# Shaping a nanobody against a bacterial DUF501 protein

The target is a bacterial protein containing a DUF501 domain. Its binding site combines helices, loops and part of a strand, with hydrophobic side chains set among polar and charged ones.

Target sequence: MVSEYEMKILAEQLGRLPREVRAIERYCPLGHPQVIRVYPLIGEKPFPTLFWLTCPSLIQQISRLEYQGVIEIVERLVQVDVSFRARYHKDHRTYITERWAELSEDDRRWVEAKGLRLVFMERGIGGVRDWDTVKCLHMHYAHHQARENVIGRWLDDHYAIVECQAKS

Starting nanobody: QVQLVESGGGLVQAGGSLRLSCAASRSSFSLFVLGWYRQAPGKQRELVADINPFGNTKYADSVKGRFTIARDNAKNTAYLQMNSLKPEDTAVYYCNARSPYFPGEELWGQGTQVTVSS

Modelled complex:
Amino acid sequence: MVSEYEMKILAEQLGRLPREVRAIERYCPLGHPQVIRVYPLIGEKPFPTLFWLTCPSLIQQISRLEYQGVIEIVERLVQVDVSFRARYHKDHRTYITERWAELSEDDRRWVEAKGLRLVFMERGIGGVRDWDTVKCLHMHYAHHQARENVIGRWLDDHYAIVECQAKS
Amino acid sequence: QVQLVESGGGLVQAGGSLRLSCAASRSSFSLFVLGWYRQAPGKQRELVADINPFGNTKYADSVKGRFTIARDNAKNTAYLQMNSLKPEDTAVYYCNARSPYFPGEELWGQGTQVTVSS
């Protein structure tokens, strides 16, 4: 359960109050929230993103990589490296399974009754329909920080991404 | 309820300049990617430029070197400085705000006409 105090910190980090937060999945070394898990149905609309980065420093670092063309690099890896692609597709399946399990039984029934099941079963990490594509790095890095994700691990292996720490 | 409001469009001669502004009425854009798109009659809407919260920018090849996007987070405003305008730049220009951190949160302005006469 996320405290009222923690929700205020998240609002400062994100510039607005996040909706449907279920947990803080990771804190940085200084004890600040870094990744949250959110409920994938907001109001009556599917919200297929399960994990979000909240640390401003990580958001900035990942945003910089996106503008440096790194999305295109990792998408190329998915398209040409059979082992990387197999792991990437597994990440989508694991994410989809966890996201579906996050819904209450009542909400799963509601989603099925409204014909929205395919949104939850086919949209991968970052909302992609084509699992050979990559739309963003933020959602993959959030997933990596909370669970396992091949793109997030690859980013850590190739770039100096730094969690918040005390000044040295 | 929240709207983006464009201003600064109009008629200008080729070679001239315009500065477009886009302001949010009531919300913070500190973690939004702000951008400008344009649509000429009979064509698809295309990205002109965008800028992330940290100042990184992207431009369409057709406008590189002529257009500059900037943002003022304190005023929740994005600017597009358009120099060396060509008749091909004639279009309705739309402001966009979207968050890569909050998928499904995307806002569009109503559009402002830019007309470049030869």
């Amino acid at each position: 359960m996320v405290s009222e105090y923690e929700m205020k910190i998240l609002a400062e980090q994100l510039g607005r109050l996040p909706r449907e937060v279920r947990a803080i999945e990771r804190y940085c070394p200084l004890g600040h929230p870094q990744v949250i898990r959110v409920y994938p149905l907001i109001g009556e609309k599917p919200f297929p993103t399960l994990f979000w980065l909240t640390c401003p420093s990580l958001i900035q670092q990942i945003s910089r990589l996106e503008y440096q063309g790194v999305i295109e690099i990792v998408e190329r890896l998915v398209q040409v490296d059979v082992s990387f692609r197999a792991r990437y597709h597994k990440d989508h399946r694991t994410y989809i399974t966890e996201r579906w399990a996050e819904l209450s039984e009542d909400d799963r029934r509601w989603v099925e009754a409204k014909g929205l099941r395919l949104v939850f079963m086919e949209r991968g990490i970052g909302g992609v329909r084509d699992w050979d594509t990559v739309k963003c790095l933020h959602m993959h890095y959030a997933h990596h920080q909370a669970r396992e994700n091949v793109i997030g691990r690859w980013l850590d292996d190739h770039y100096a991404i730094v969690e918040c720490q005390a000044k040295s | 309820q929240v709207q983006l409001v464009e201003s600064g469009g109009g008629l200008v001669q080729a070679g001239g300049s315009l500065r477009l502004s886009c302001a949010a009425s009531r919300s913070s854009f500190s973690l939004f990617v702000l951008g400008w798109y344009r649509q000429a009659p009979g064509k698809q809407r295309e990205l002109v430029a965008d800028i992330n919260p940290f100042g990184n920018t992207k431009y369409a090849d057709s406008v590189k070197g002529r257009f500059t996007i900037a943002r003022d987070n304190a005023k929740n405003t994005a600017y597009l400085q358009m120099n060396s305008l060509k008749p091909e730049d004639t279009a309705v220009y739309y402001c966009n705000a979207r968050s890569p951190y909050f998928p499904g949160e995307e806002l569009w302005g109503q559009g402002t006409q830019v007309t470049v006469s030869s």

All structures and binding changes described here are computed predictions, not experimental observations. Residues are numbered sequentially along each chain, not by an antibody scheme.

At the start, all three of the binder's complementarity-determining regions (CDRs) meet the target. In CDR1, Leu31 rests on target Leu14. In CDR2, Asp50, Asn52, Asn56 and Lys58 gather around target Tyr67, while Phe54 lies against a helix. CDR3 adds the rings of Tyr101, Phe102 and Pro103, plus salt bridges from Glu105. This design is our first running best.

## Trial 1: G104L

Swap in G104L and the binder ends up with far stronger predicted binding. Gly104, in CDR3, has no side chain and makes no lasting contact, whereas leucine reaches target Pro48 and Arg123. Added nonpolar packing is a likely reason for the gain, although CDR1 also picks up hydrogen bonds and binder Tyr101 changes partners. G104L is carried forward.

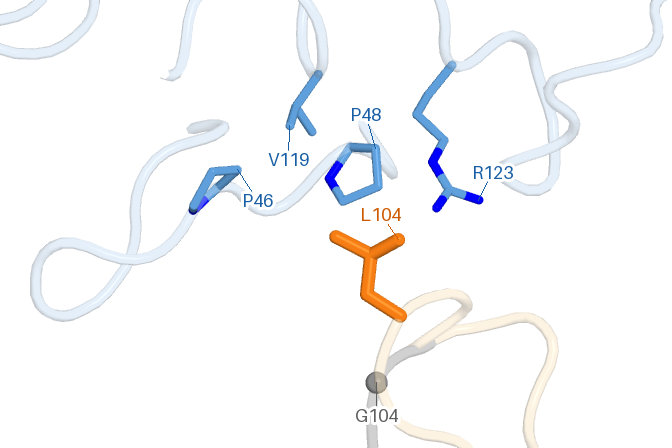
G104L near target Pro48 and Arg123, with the old side chain gray, the new one orange and target residues blue. Throughout, dashed lines are the polar contacts of just the one model drawn; some don't hold up in repeat predictions, and the text doesn't count them.

## Trial 2: Y101L

Against the target, the Y101L variant is predicted to perform far worse than the running best. Binder Tyr101 sits against target Trp52 and Met139 and hydrogen-bonds to the backbone of Leu53, while its own backbone bonds to target Thr49. Leucine instead touches target Ile59 and His138 and makes neither bond. Hydrophobic bulk alone apparently cannot replace the ring and its hydroxyl, so tyrosine stays.

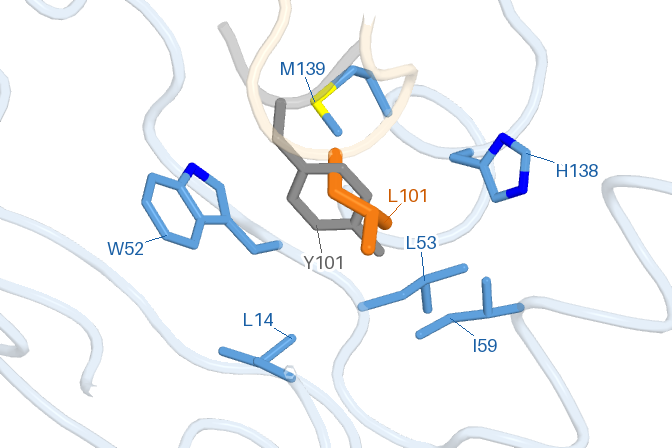
Y101L among target Trp52, Leu53, Ile59, His138 and Met139.

## Trial 3: S30Y, L31M and N52G

Predicted binding after S30Y, L31M and N52G is much worse than that of the running best. In CDR1, Tyr30 touches target Leu14 but loses serine's hydrogen bond to that residue's backbone, and Met31 leaves target Leu14 and Arg16 for Ile59. In CDR2, Gly52 trades packing against target Tyr67 for a backbone hydrogen bond. Any of these could be costly, and none is kept.

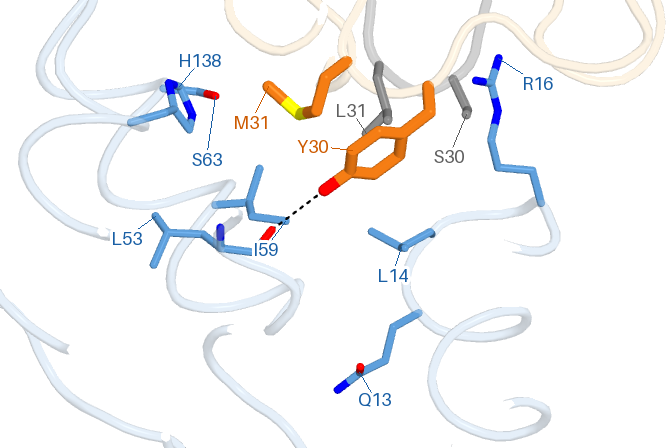
S30Y and L31M near target Leu14, Arg16 and Ile59.

## Trial 4: L31D, D50P and N56E

The binder bearing L31D, D50P and N56E is expected to engage the target far less tightly than the running best does. No reliable pose emerges, so we reason from the old contacts. Charge replaces the leucine on target Leu14, proline removes the side chain that hydrogen-bonds to target Tyr67, and glutamate alters another neighbor of that ring. Their effects cannot be separated, and the set is dropped.

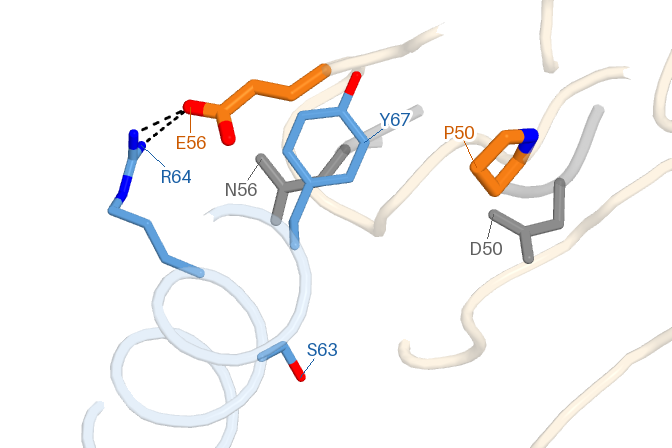
N56E and D50P with target Ser63, Arg64 and Tyr67.

## Trial 5: S30D

Swap in S30D and the nanobody ends up a weaker binder in the model. Asp30 still touches target Gly15 but loses the hydrogen bond to the backbone of target Leu14. Serine's hydroxyl can donate a hydrogen bond and a carboxylate cannot, which may explain the decline. Ser30 stays.

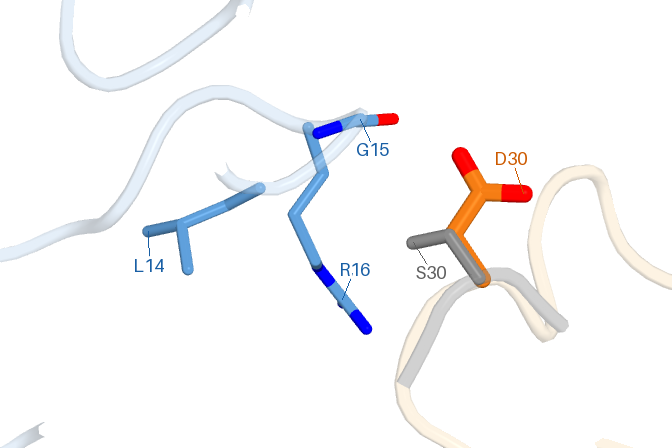
S30D beside target Leu14, Gly15 and Arg16.

## Trial 6: P100S, Y101K and P103Y

The variant with P100S, Y101K and P103Y is predicted to perform far worse than the running best. Before the swaps, binder Pro100 meets target Cys136, His138 and Met139, binder Tyr101 lies on Trp52, and binder Pro103 on Gly126 and Gly127. The variant cannot be placed with confidence and is discarded. Losing both prolines may loosen CDR3, while lysine brings charge to a largely nonpolar patch.

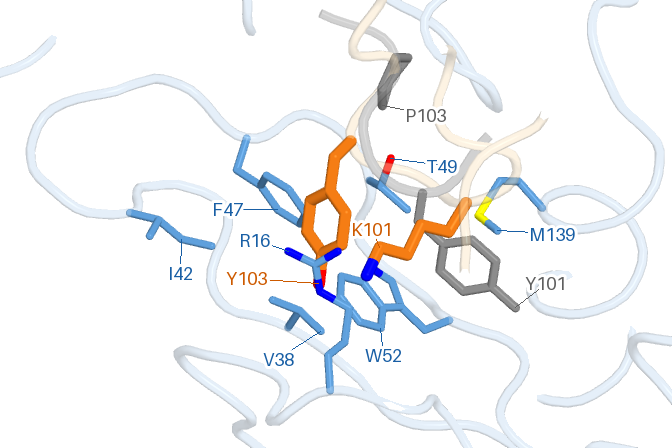
Y101K and P103Y laid onto the earlier pose, near target Thr49, Trp52 and Met139.

## Trial 7: L31R, V33I and I51G

Computed binding after L31R, V33I and I51G is better than that of the running best. Binder Arg31 lies against target Leu14 and Gly15, where leucine met Leu14 and Arg16. Binder positions 33 and 51 only graze target Tyr67, before and after.

The pose also shifts. CDR1 gives up hydrogen bonds from Ser28 and Ser30, while binder Tyr101 and Phe102 both gain target Leu14, and Tyr101 also reaches Ile59. That hydrophobic packing may outweigh the lost bonds, but no single swap can be credited. All three are carried forward.

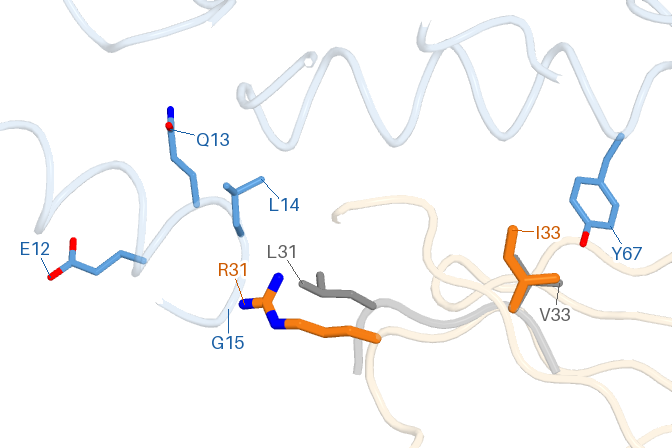
L31R and V33I near target Leu14, Gly15 and Tyr67, with the old binder laid onto the new pose.

## Trial 8: F102Y

The binder bearing F102Y is modelled as engaging the target less tightly than the running best does. Phe102, in CDR3, nestles among target Leu14, Arg16, Pro18 and Trp52. Tyrosine keeps those neighbors and adds a hydrogen bond to the Arg16 backbone, so the contacts do not explain the loss. Perhaps stripping water from the hydroxyl costs more than the bond repays. Phenylalanine stays.

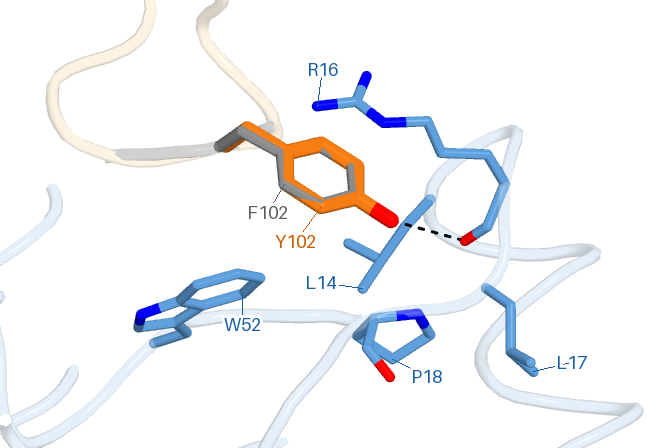
F102Y among target Leu14, Arg16, Pro18 and Trp52.

## Trial 9: R31I, F54M and F102Y

Swap in R31I, F54M and F102Y and the predicted result is a far weaker binder. Binder Ile31 touches target Leu14 and Arg16, and Met54 keeps phenylalanine's partners on the helix. The binder shifts, however: Tyr102 holds only target Phe47 and Trp52, and Tyr101 loses target Leu14 and Ile59. Disturbed CDR3 packing plausibly contributes, and the swaps are rejected.

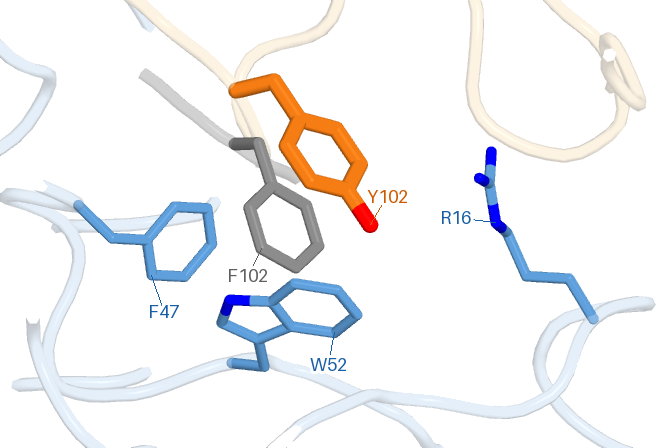
F102Y near target Arg16, Phe47 and Trp52, with the old binder laid onto the new pose.

## Trial 10: R31A, D50E and Y101K

Against the target, the variant with R31A, D50E and Y101K is expected to perform far worse than the running best. Its pose is uncertain. Alanine shortens the side chain on target Leu14 and Gly15, glutamate lengthens the one bonded to Tyr67, and lysine replaces the ring against Leu14 and Ile59. Each could spoil the fit, and none is retained.

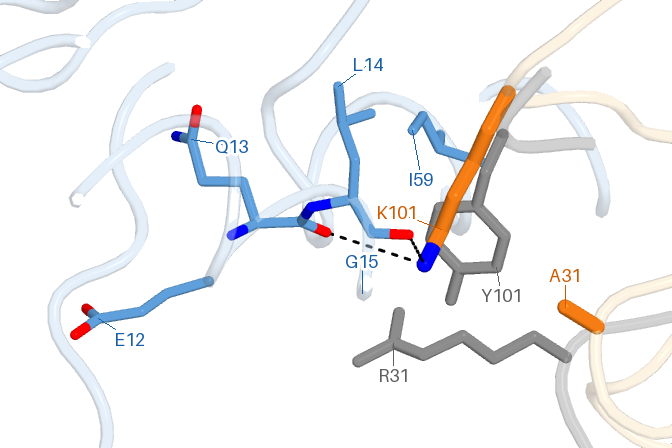
Y101K and R31A with target Leu14, Gly15 and Ile59.

## Trial 11: P103T

Modelled binding after P103T is far worse than that of the running best. Binder Pro103 now fits against target Thr49, Trp52 and Met139, of which threonine keeps only Met139. Neighboring Phe102 also loses target Pro18. Proline probably both fills this space and shapes the loop, and it stays.

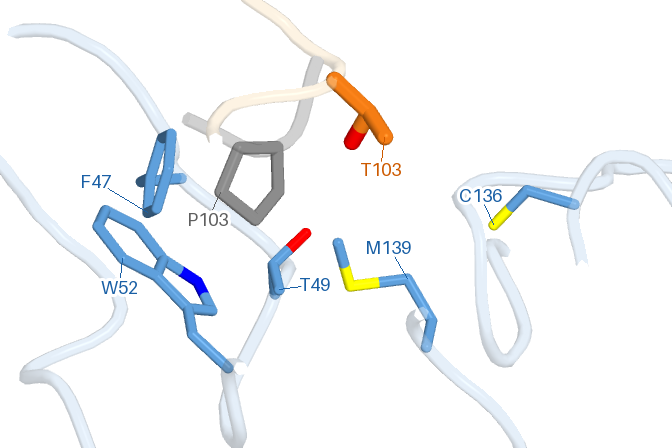
P103T beside target Thr49, Trp52 and Met139.

## Trial 12: F102L

The binder bearing F102L is predicted to engage the target much less tightly than the running best does. Leucine retains target Leu14, Arg16 and Trp52 but misses Pro18, and binder Leu104 loses target Pro48. A new hydrogen bond from binder Arg31 to the backbone of target Glu12 does not compensate. The site seems to prefer a broad, flat ring, so Phe102 remains.

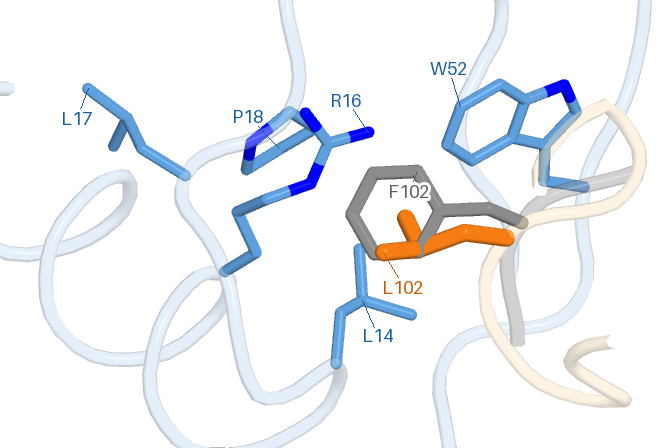
F102L with target Leu14, Arg16, Pro18 and Trp52.

## Trial 13: F54I

Swap in F54I and computed binding ends up far weaker. Phe54, in CDR2, covers target Ile59, Gln60 and Ser63, and the isoleucine variant yields no dependable pose. A shorter, branched side chain may be unable to span that helical face. Phe54 is kept.

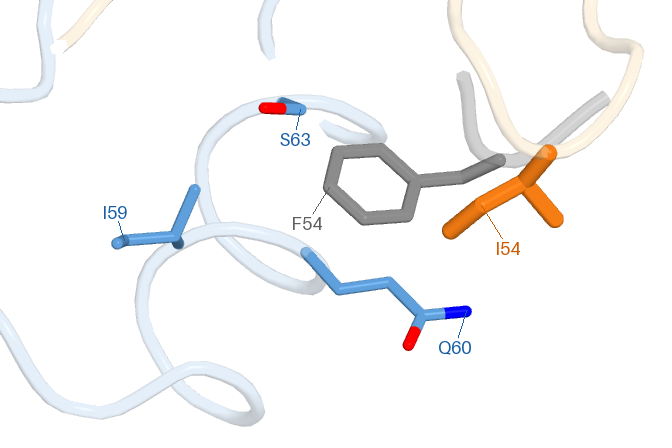
F54I laid onto the earlier pose, beside target Ile59, Gln60 and Ser63.

## Trial 14: K58M

The K58M variant is predicted to perform far worse than the running best. Binder Lys58 lies against target Tyr67, and with methionine the binder's placement becomes uncertain. Methionine could in principle pack similarly, so that contact does not explain the result, though the lost charge may matter. Lysine stays.

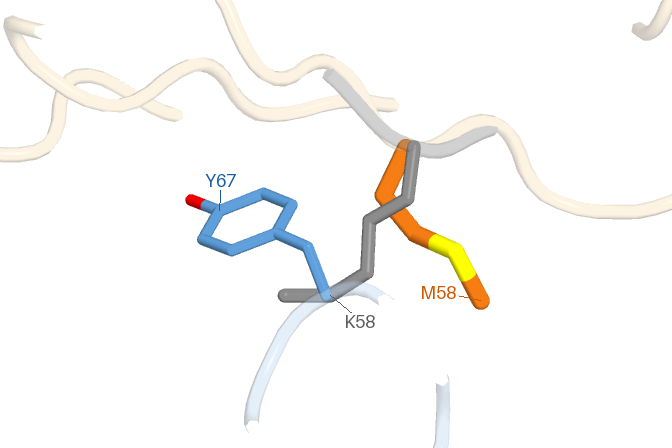
K58M laid onto the earlier pose, beside target Tyr67.

## Trial 15: N52K, K58Y and F102D

Expected binding after N52K, K58Y and F102D is far worse than that of the running best. No trustworthy pose is found. The CDR2 swaps put larger side chains next to target Tyr67, while aspartate replaces the ring among target Leu14, Pro18 and Trp52 with a small charged group. Both patches may suffer, and the set is dropped.

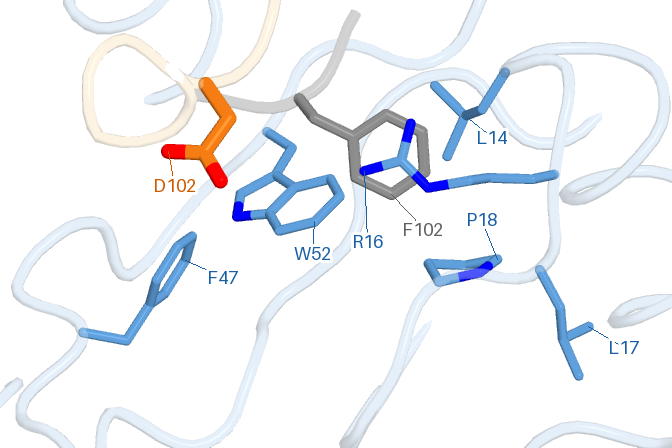
F102D laid onto the earlier pose, among target Leu14, Arg16, Pro18 and Trp52.

## Trial 16: N52W, P100E and F102Q

The binder bearing N52W, P100E and F102Q is predicted to engage the target far less tightly than the running best does. In a shifted pose, binder Trp52 touches target Tyr67 without the former backbone hydrogen bond, and binder Asp50 loses that tyrosine. In CDR3, Glu100 hydrogen-bonds to target Ser63 and His138, which proline only brushed, and Gln102 leaves target Leu14, Arg16 and Pro18 and bonds to Thr49. The new polar contacts apparently cannot repay what is lost, and the swaps are rejected.

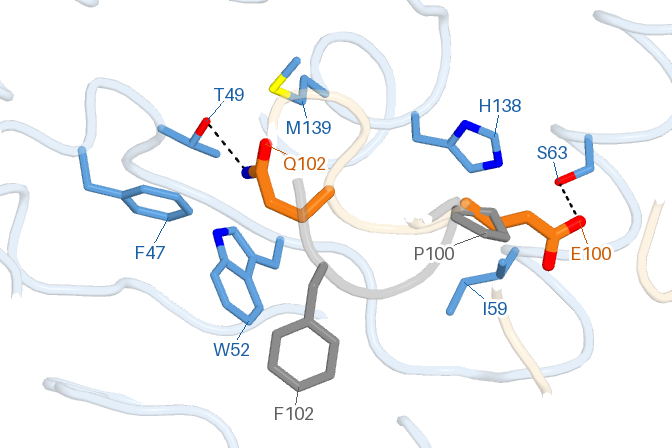
F102Q and P100E near target Thr49, Trp52, Ser63 and His138.

## The final design: L31R, V33I, I51G and G104L

The overall best is the design from trial 7. It is predicted to bind far better than the starting nanobody, with a confidently modelled interface.

Final sequence: QVQLVESGGGLVQAGGSLRLSCAASRSSFSRFILGWYRQAPGKQRELVADGNPFGNTKYADSVKGRFTIARDNAKNTAYLQMNSLKPEDTAVYYCNARSPYFPLEELWGQGTQVTVSS

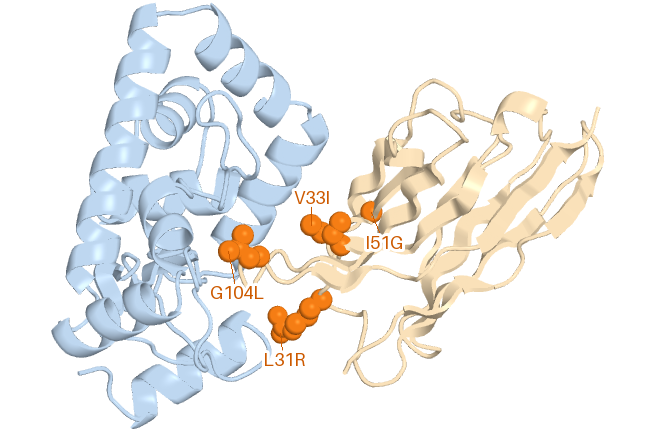
The final complex, with the target pale blue, the binder pale orange and side chains that differ from the start as orange spheres.

## What this target wants from a binder

The predictions favor a hydrophobic, ring-rich CDR3: Tyr101 against target Leu14 and Ile59, Phe102 among target Leu14, Arg16, Pro18 and Trp52, and Pro103 on target Thr49, Trp52 and Met139. Binder Leu104, reaching target Pro48, is the only gain traced to a single swap.

In CDR2, they favor aromatic Phe54 on the helix and Lys58 within the polar cluster around target Tyr67. CDR1 accepts Arg31, though its benefit appears only together with Ile33 and Gly51.

They argue against replacing the binder's interface aromatics with aliphatic side chains, adding a hydroxyl to Phe102, exchanging Pro103 for threonine or Lys58 for methionine, and placing aspartate at position 30. Charges at binder positions 100 to 102 also fare poorly, although they are tried only alongside other swaps.